Engineer: Which surface of the target does this binder cover? The target is a checkpoint protein from Mesangiospermae, possibly a single domain, and the minibinder has 63 residues.

Target: MKFKAFLTENGVNLLEKRFLPALDKMGKVCHLFLTREKAYFLHNLLSGEGIQCVAQFHRETLFDDYRISSQNEDCIAFAIDISLLQRAVRSSVSICSEIGAAGSTANHLQIKLVKKLPPNCTQAMPFLTFETKGYKSAVIQDVPISKPLSRAQVLELQTALDMAQDLPPTLVQVPDLNQLQNFVDRMKHVGDLLNVSICKYGDLHLQISTTLITLGAEFRKLLVIGEKAVAPSEDRNLSAQTRSERAISRGDAQSVQVSVKHFSKSLQCHLAKPDCAFYGIAPRGACLTVIFQFFIPGTHQTDKSISLHCRLPVLDPGT

Starting binder: MKLKIDSEDGLTLEVKWDYDPPKNGDRVTQWASLKSKNYTYTARLDPYGNLYFDRKPRKRKKQ

Predicted starting complex, target first:
């Protein structure tokens, strides 16, 4: 089992400034899943509880000279502490600048999977090692990792990843995540359970209620991807709640209930600097999915080399 | 902006809303309601900052 690559300048910037900060908000530990073509950072995929998160990168987006070999179709997976990884990436940048490396950071920041025997240990332990080379010196940083997953565990993780990547049949685009975040932050003061309705007409309904208080918001005429429908003209003069109820009755909308804390926490992925997000409900109301979209700079074209999404557990999976 | 609803039976609901003018294309309507003994009070803020307020008699299960 071998992994070795060089972290590119773009890869350093993506990880240190954007994605590791966002992933660190989701949890302390993630699985790093490395394949022939892609690198994944996975939160909570094997658990049935809490937010699940998938960050995906084409290998060339993060790495140069990417070399991977294993008996699991060259797949390698292990658990890693995100804050330790972030510190190692950040330190490697500072070390490159300080040592006065001969040339750019390209080909100076090597990452490899190693086994080392730590002091006072009887067994070699696995590490993800960062090596930064300068003019007359090299600095090595060892980030401890879990034992790499067995073949059976890799298959289980791959199955969970495949299921986590199933798209909802209808997705609605929210272009202003800051507005959404502000509203949801206020809802946290009202209650714990957020009702989310997603409609084939491009409506997104958020509502939180106690016995005496209701607070809600409606986003309308959102861009819809996937299965669509046209709203009946007779619904124009109805309240937002009545329109949503009728859309659900017609089969043109779904409604689920999620933790408002989970919903708010998933929006911490704004730290990765997405351009917008899509919301959808998985088939049979299995989860609420948010997909953070990234554009190629200076365009409105999706950067297909990067993907980030969260799946929020449904507390009462509706009908 | 702040919205404060004081009910006829002494309940109070205070809500902060984003009143920033819409920049582009977002049609966010916000609402809050308070159920008192006799009425349901509802306030709605549209994307253009128009505030609509309504009070309706409440249907209650009788004892």

Analyst: It covers an exposed strand and the helix beside it. The binder's third strand pairs with the target backbone from Leu212 to Arg220, while the target helix presents Gln179, Phe183 and Arg186. All structures and binding outcomes here are computed predictions, not measurements. Each step is compared with the parent sequence, the best design so far.

Engineer: What does W17L/S33G do? Binder Trp17 grazes target Arg186, and binder Ser33 shares a backbone hydrogen bond with target Thr214.

Analyst: The pair is predicted to diminish binding, and no reliable pose emerges. Glycine may loosen the pairing strand, though this step cannot separate the substitutions.

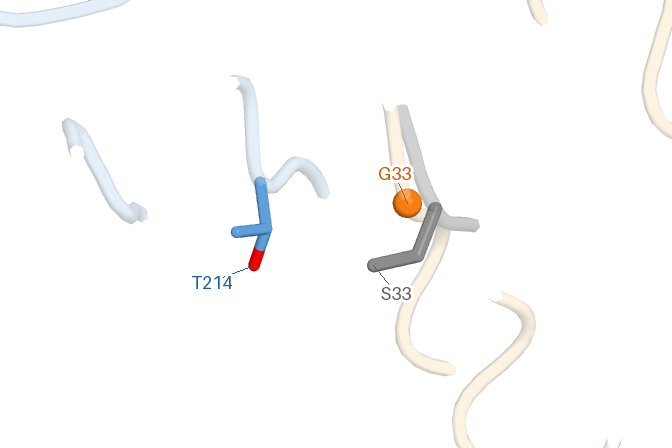
S33G beside target Thr214, with the old side chain gray, the new one orange and target residues blue. In every panel, a dashed line is a polar contact in that particular model; only those that persist from model to model count as bonds in the text.

Engineer: And L13F? Binder Leu13, on the second strand, rests against target Ile213.

Analyst: The modelled interaction gets weaker, leaving the binder's placement uncertain. A rigid aromatic ring may fit poorly here.

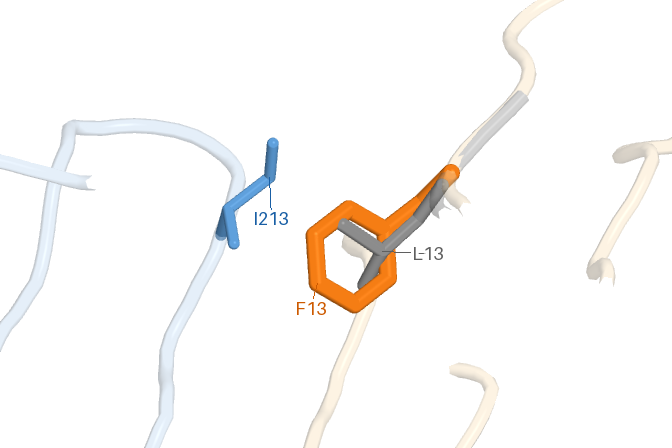
L13F beside target Ile213.

Engineer: How about W17L/K35R? Binder Trp17 skims target Arg186, while binder Lys35 lies against target Leu212 and pairs with its backbone.

Analyst: Predicted binding is about the same, so the parent sequence stays. Leu17 brushes target Leu215, and Arg35 keeps both Leu212 contacts, probably because either long side chain can serve.

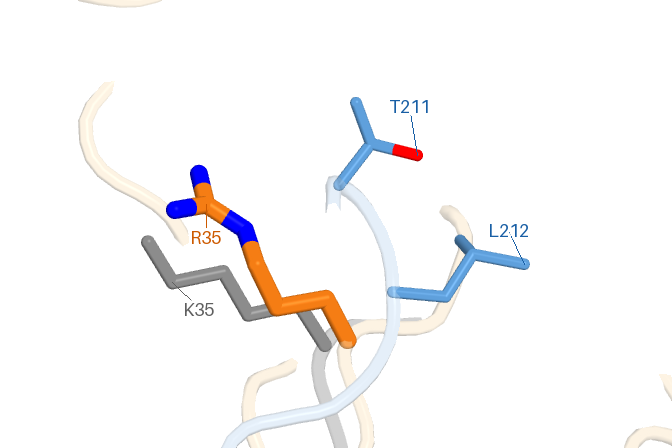
K35R near target Thr211 and Leu212.

Engineer: What about L13G/L34A? Binder Leu13 meets target Ile213, and binder Leu34 lightly touches target Leu212 and Ile213.

Analyst: This is predicted to diminish binding greatly. There is no dependable pose to inspect, but trimming both leucines could strip nonpolar packing from the interface or the binder's own fold.

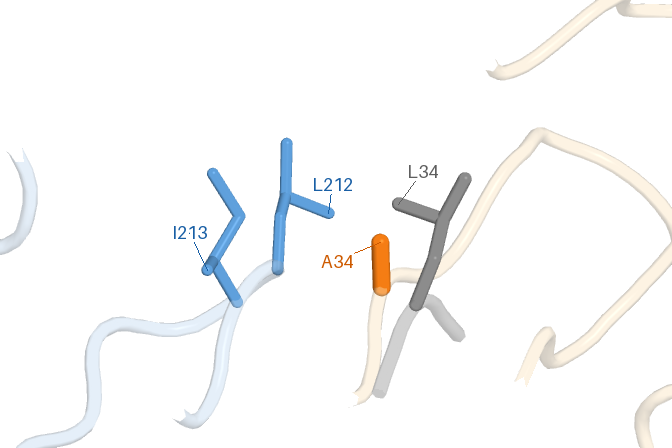
L34A near target Leu212 and Ile213.

Engineer: And D26Q/T29K? Binder Asp26, in a loop, grazes target Pro175 and Gln179; binder Thr29 pairs with the backbone of target Glu218.

Analyst: The modelled interaction holds steady. Gln26 settles against target Pro175 and Asp176, hydrogen bonding to the latter's backbone. Lys29 keeps the pairing but brings positive charge near target Arg220, so a gain and a cost may cancel.

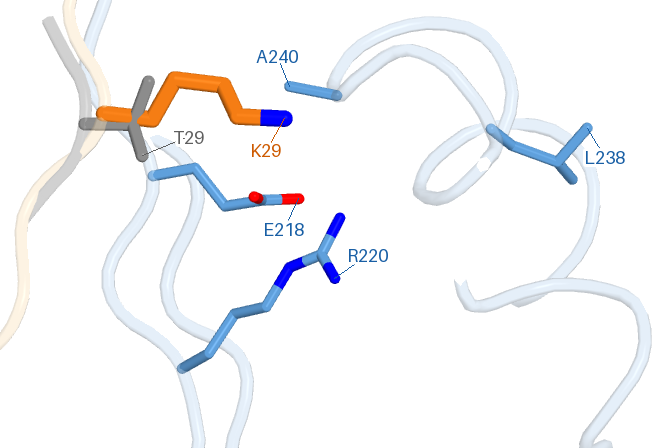
T29K with target Glu218, Arg220, Leu238 and Ala240.

Engineer: What follows from L34H, where the binder's leucine just reaches target Leu212 and Ile213?

Analyst: A weaker modelled interaction, with no trustworthy pose. Polar histidine probably suits these greasy neighbours poorly, or disturbs the binder's fold.

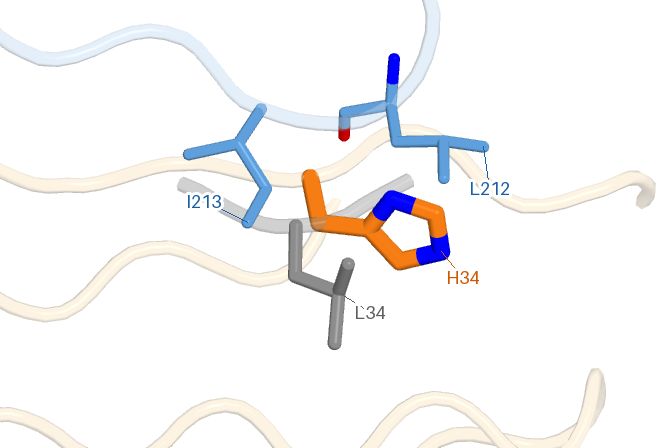
L34H near target Leu212 and Ile213.

Engineer: Binder Val28 sits against target Gln179 and Phe219. How does V28N fare?

Analyst: It is predicted to diminish binding, and the new contacts are uncertain. Asparagine is more polar and less inclined to form strands than valine; either property could matter beside an aromatic ring on the target strand.

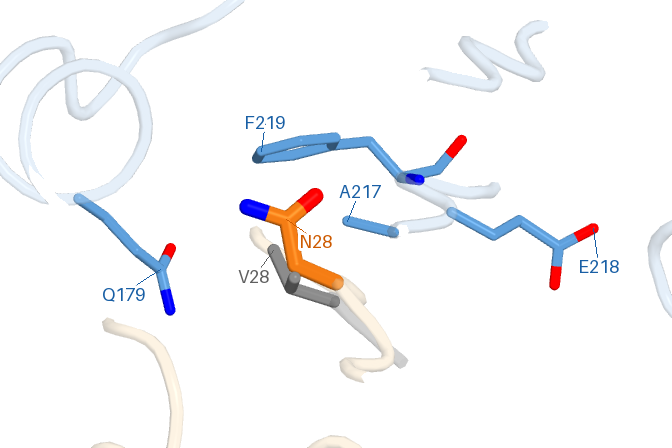
V28N laid onto the earlier design's pose, with target Gln179, Ala217, Glu218 and Phe219.

Engineer: R27D reverses a charge. Binder Arg27 pairs with the backbone of target Arg220 and lies near positive target Lys221. What happens?

Analyst: Predicted binding hardly moves. Asp27 keeps the backbone bond, touches both residues and forms a salt bridge with Lys221. These contacts don't explain the lack of gain.

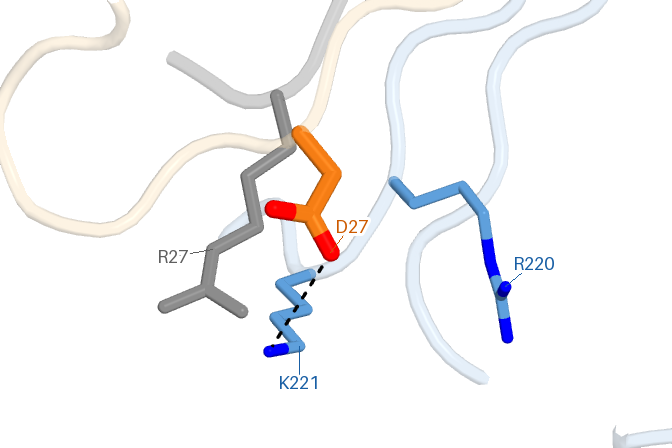
R27D beside target Arg220 and Lys221.

Engineer: And R27E/W31Y? Besides that arginine, it replaces binder Trp31, which hydrogen bonds to target Gln207, pairs with Gly216, and covers Gly216, Ala217, Glu218 and Ala240.

Analyst: The modelled interaction gets much stronger, and this becomes the parent sequence. Both backbone bonds persist, and Glu27 forms a salt bridge with target Lys221. Tyr31 hydrogen bonds to target His205 and Gln207 and nestles against His205, Gly216 and Gln241. Binder Gln30 also gains a hydrogen bond to target Arg186. Charge pairing and a ring suited to polar neighbours may both contribute, but neither substitution is isolated.

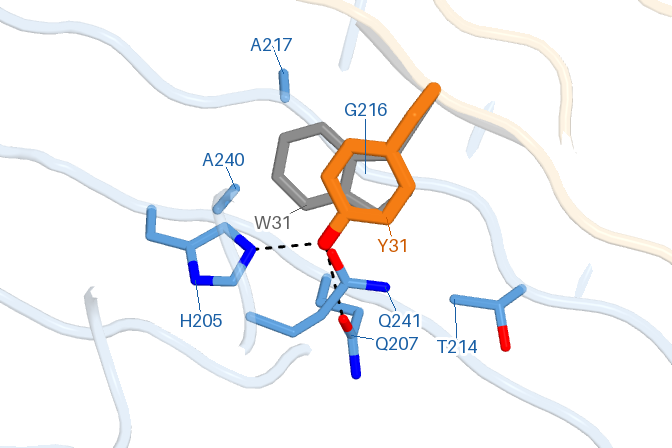
W31Y among target residues including His205, Gln207, Gly216 and Gln241.

Engineer: What does L13M/Y31S do? Binder Leu13 contacts target Ile213, and Tyr31 has those bonds to target His205 and Gln207.

Analyst: It is predicted to diminish binding sharply, with no reliable placement. Serine retains a hydroxyl but lacks the ring's reach and surface, a plausible cause, although methionine could share the blame.

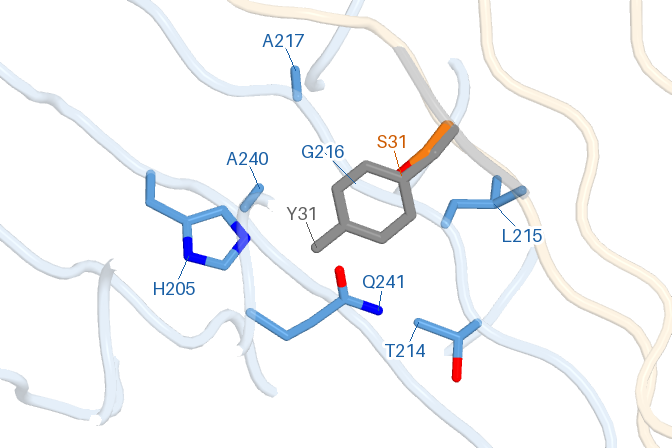
Y31S laid onto the earlier design's pose, with target residues including His205, Gly216 and Gln241.

Engineer: How about K16E/D20V? Binder Lys16 hydrogen bonds through its backbone to target Arg186, and binder Asp20, in a loop, sits near the likewise negative target Asp176.

Analyst: Together they are predicted to boost binding, and both carry forward. Glu16 keeps the backbone bond, and Val20 leans on target Gln179. Binder Asp26 now rests on target Pro175, while binder Gln30 loses its bond to Arg186. Less repulsion, added packing or an acid near Arg186 could each help.

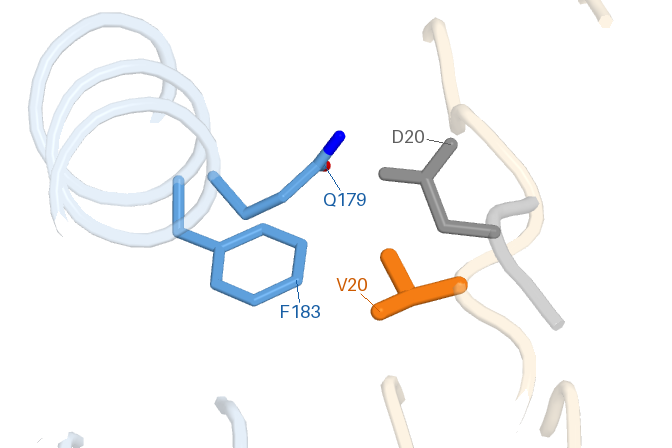
D20V near target Gln179 and Phe183.

Engineer: What about L13M alone, at the contact with target Ile213?

Analyst: The modelled interaction is essentially unchanged, so leucine stays. Met13 still meets Ile213, though binder Asp26 slips off target Pro175. Flexible methionine seems tolerated, which points to Y31S as the likelier cause of the earlier loss.

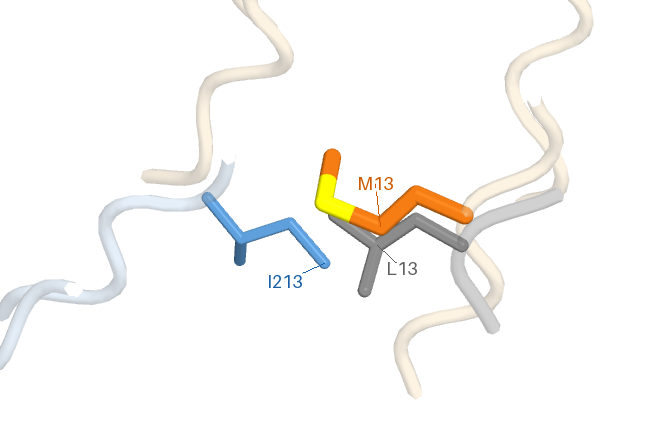
L13M beside target Ile213.

Engineer: And L13A/E16G, where binder Leu13 touches target Ile213 and the backbone of binder Glu16 bonds to target Arg186?

Analyst: The modelled interaction gets weaker. Both contacts survive, binder Leu34 gains packing against target Leu212, and binder Asp26 loses target Pro175. A smaller nonpolar surface or a floppier second strand might be responsible.

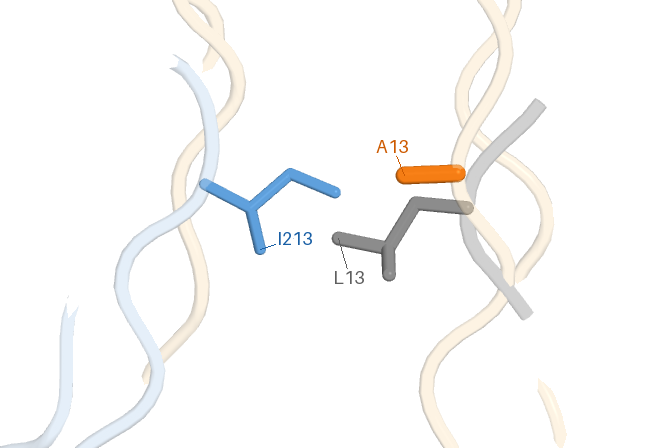
L13A beside target Ile213.

Engineer: Binder Val28 now lies against target Phe183 and Phe219. What does V28I change?

Analyst: Little in predicted binding, and valine is kept. Ile28 touches the same two rings, suggesting that either branched, nonpolar side chain fits.

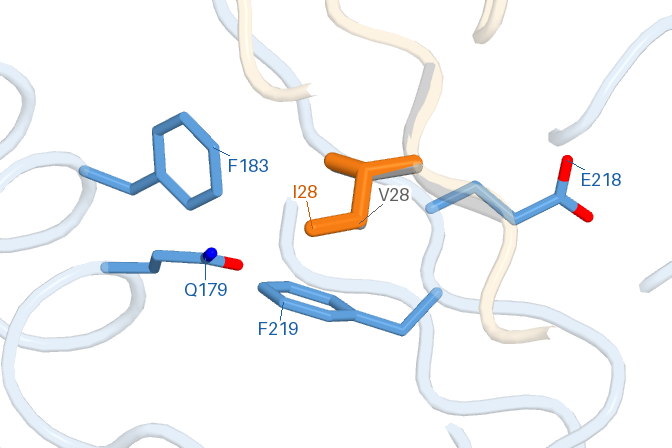
V28I with target Gln179, Phe183, Glu218 and Phe219.

Engineer: How does E27K fare? Binder Glu27 pairs with target Arg220 and makes the salt bridge to target Lys221.

Analyst: The modelled interaction gets far weaker. Lys27 keeps the backbone bond and touches both residues, but the salt bridge disappears, and binder Val20 leaves target Gln179. Glutamate seems valuable here. Since aspartate made no clear difference earlier, reach or the surrounding sequence probably matters alongside charge.

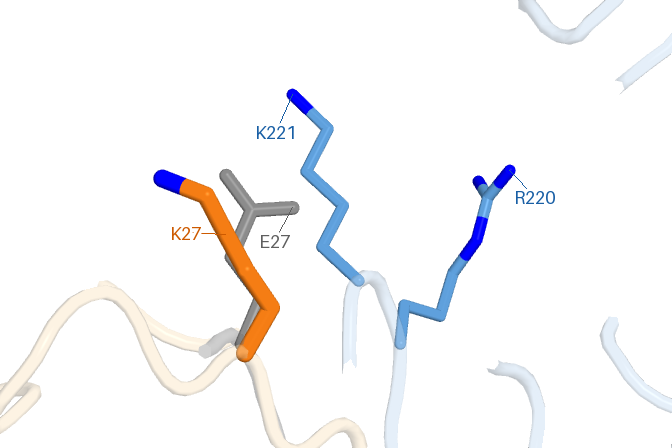
E27K beside target Arg220 and Lys221.

Engineer: What about W17L alone? Binder Trp17 still only grazes target Arg186.

Analyst: It is predicted to boost binding and joins the parent sequence. Leu17 merely brushes target Leu215, but binder Glu16 now lies against Arg186, while binder Val28 loses target Phe183. The benefit may come from neighbours resettling. It appears to depend on context, since the earlier pairs containing W17L showed no gain.

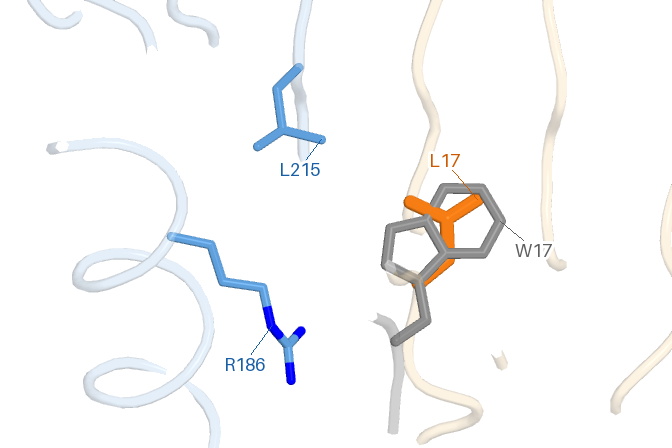
W17L near target Arg186 and Leu215.

Engineer: And Q30H? Binder Gln30 rests on target Phe183.

Analyst: That substitution is predicted to diminish binding severely. His30 still touches Phe183 and adds target Ala217, so the contacts don't explain it. Perhaps a rigid ring cannot adapt as glutamine does.

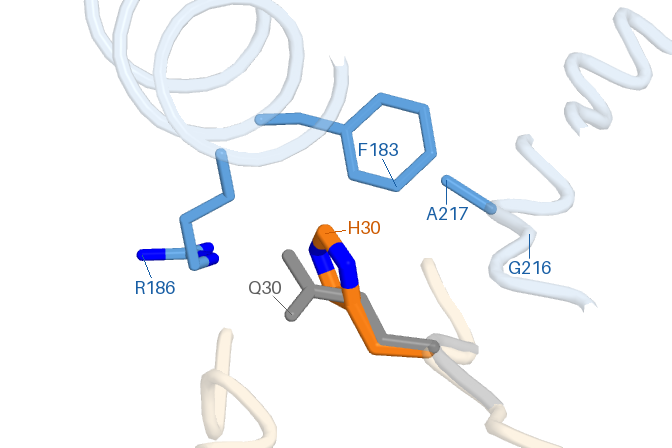
Q30H with target Phe183, Arg186, Gly216 and Ala217.

Engineer: Which design ranks highest overall?

Analyst: The one carrying K16E/W17L/D20V/R27E/W31Y, with a confidently modelled interface and much stronger predicted binding than the start.

Its sequence: MKLKIDSEDGLTLEVELDYVPPKNGDEVTQYASLKSKNYTYTARLDPYGNLYFDRKPRKRKKQ

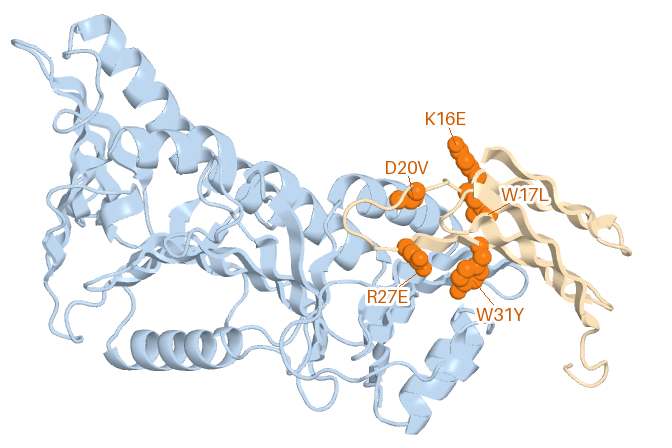
The whole final complex, with the target pale blue, the binder pale orange and side chains that differ from the start as orange spheres.

Engineer: So what does this target want from a binder?

Analyst: The predictions favor a strand whose backbone pairs through binder positions 27, 29, 31, 33 and 35 with target Arg220, Glu218, Gly216, Thr214 and Leu212. Along it, they favor glutamate at 27 facing target Lys221, valine or isoleucine at 28 against Phe219, glutamine at 30 on Phe183, and tyrosine at 31 reaching His205 and Gln207.

Around that strand, they favor leucine or methionine at binder position 13 against target Ile213, leucine at 34, and, in the later background, leucine at 17. Facing the helix, binder Glu16 and Val20 are favored as a pair, while binder Asp18 keeps a salt bridge to target Arg186.

They disfavor phenylalanine at binder position 13, lysine at 27, asparagine at 28 and histidine at 30 or 34. Cutting strand residues down to glycine, alanine or serine also looks risky, though that evidence comes from paired substitutions. An extra contact alone does not ensure stronger predicted binding.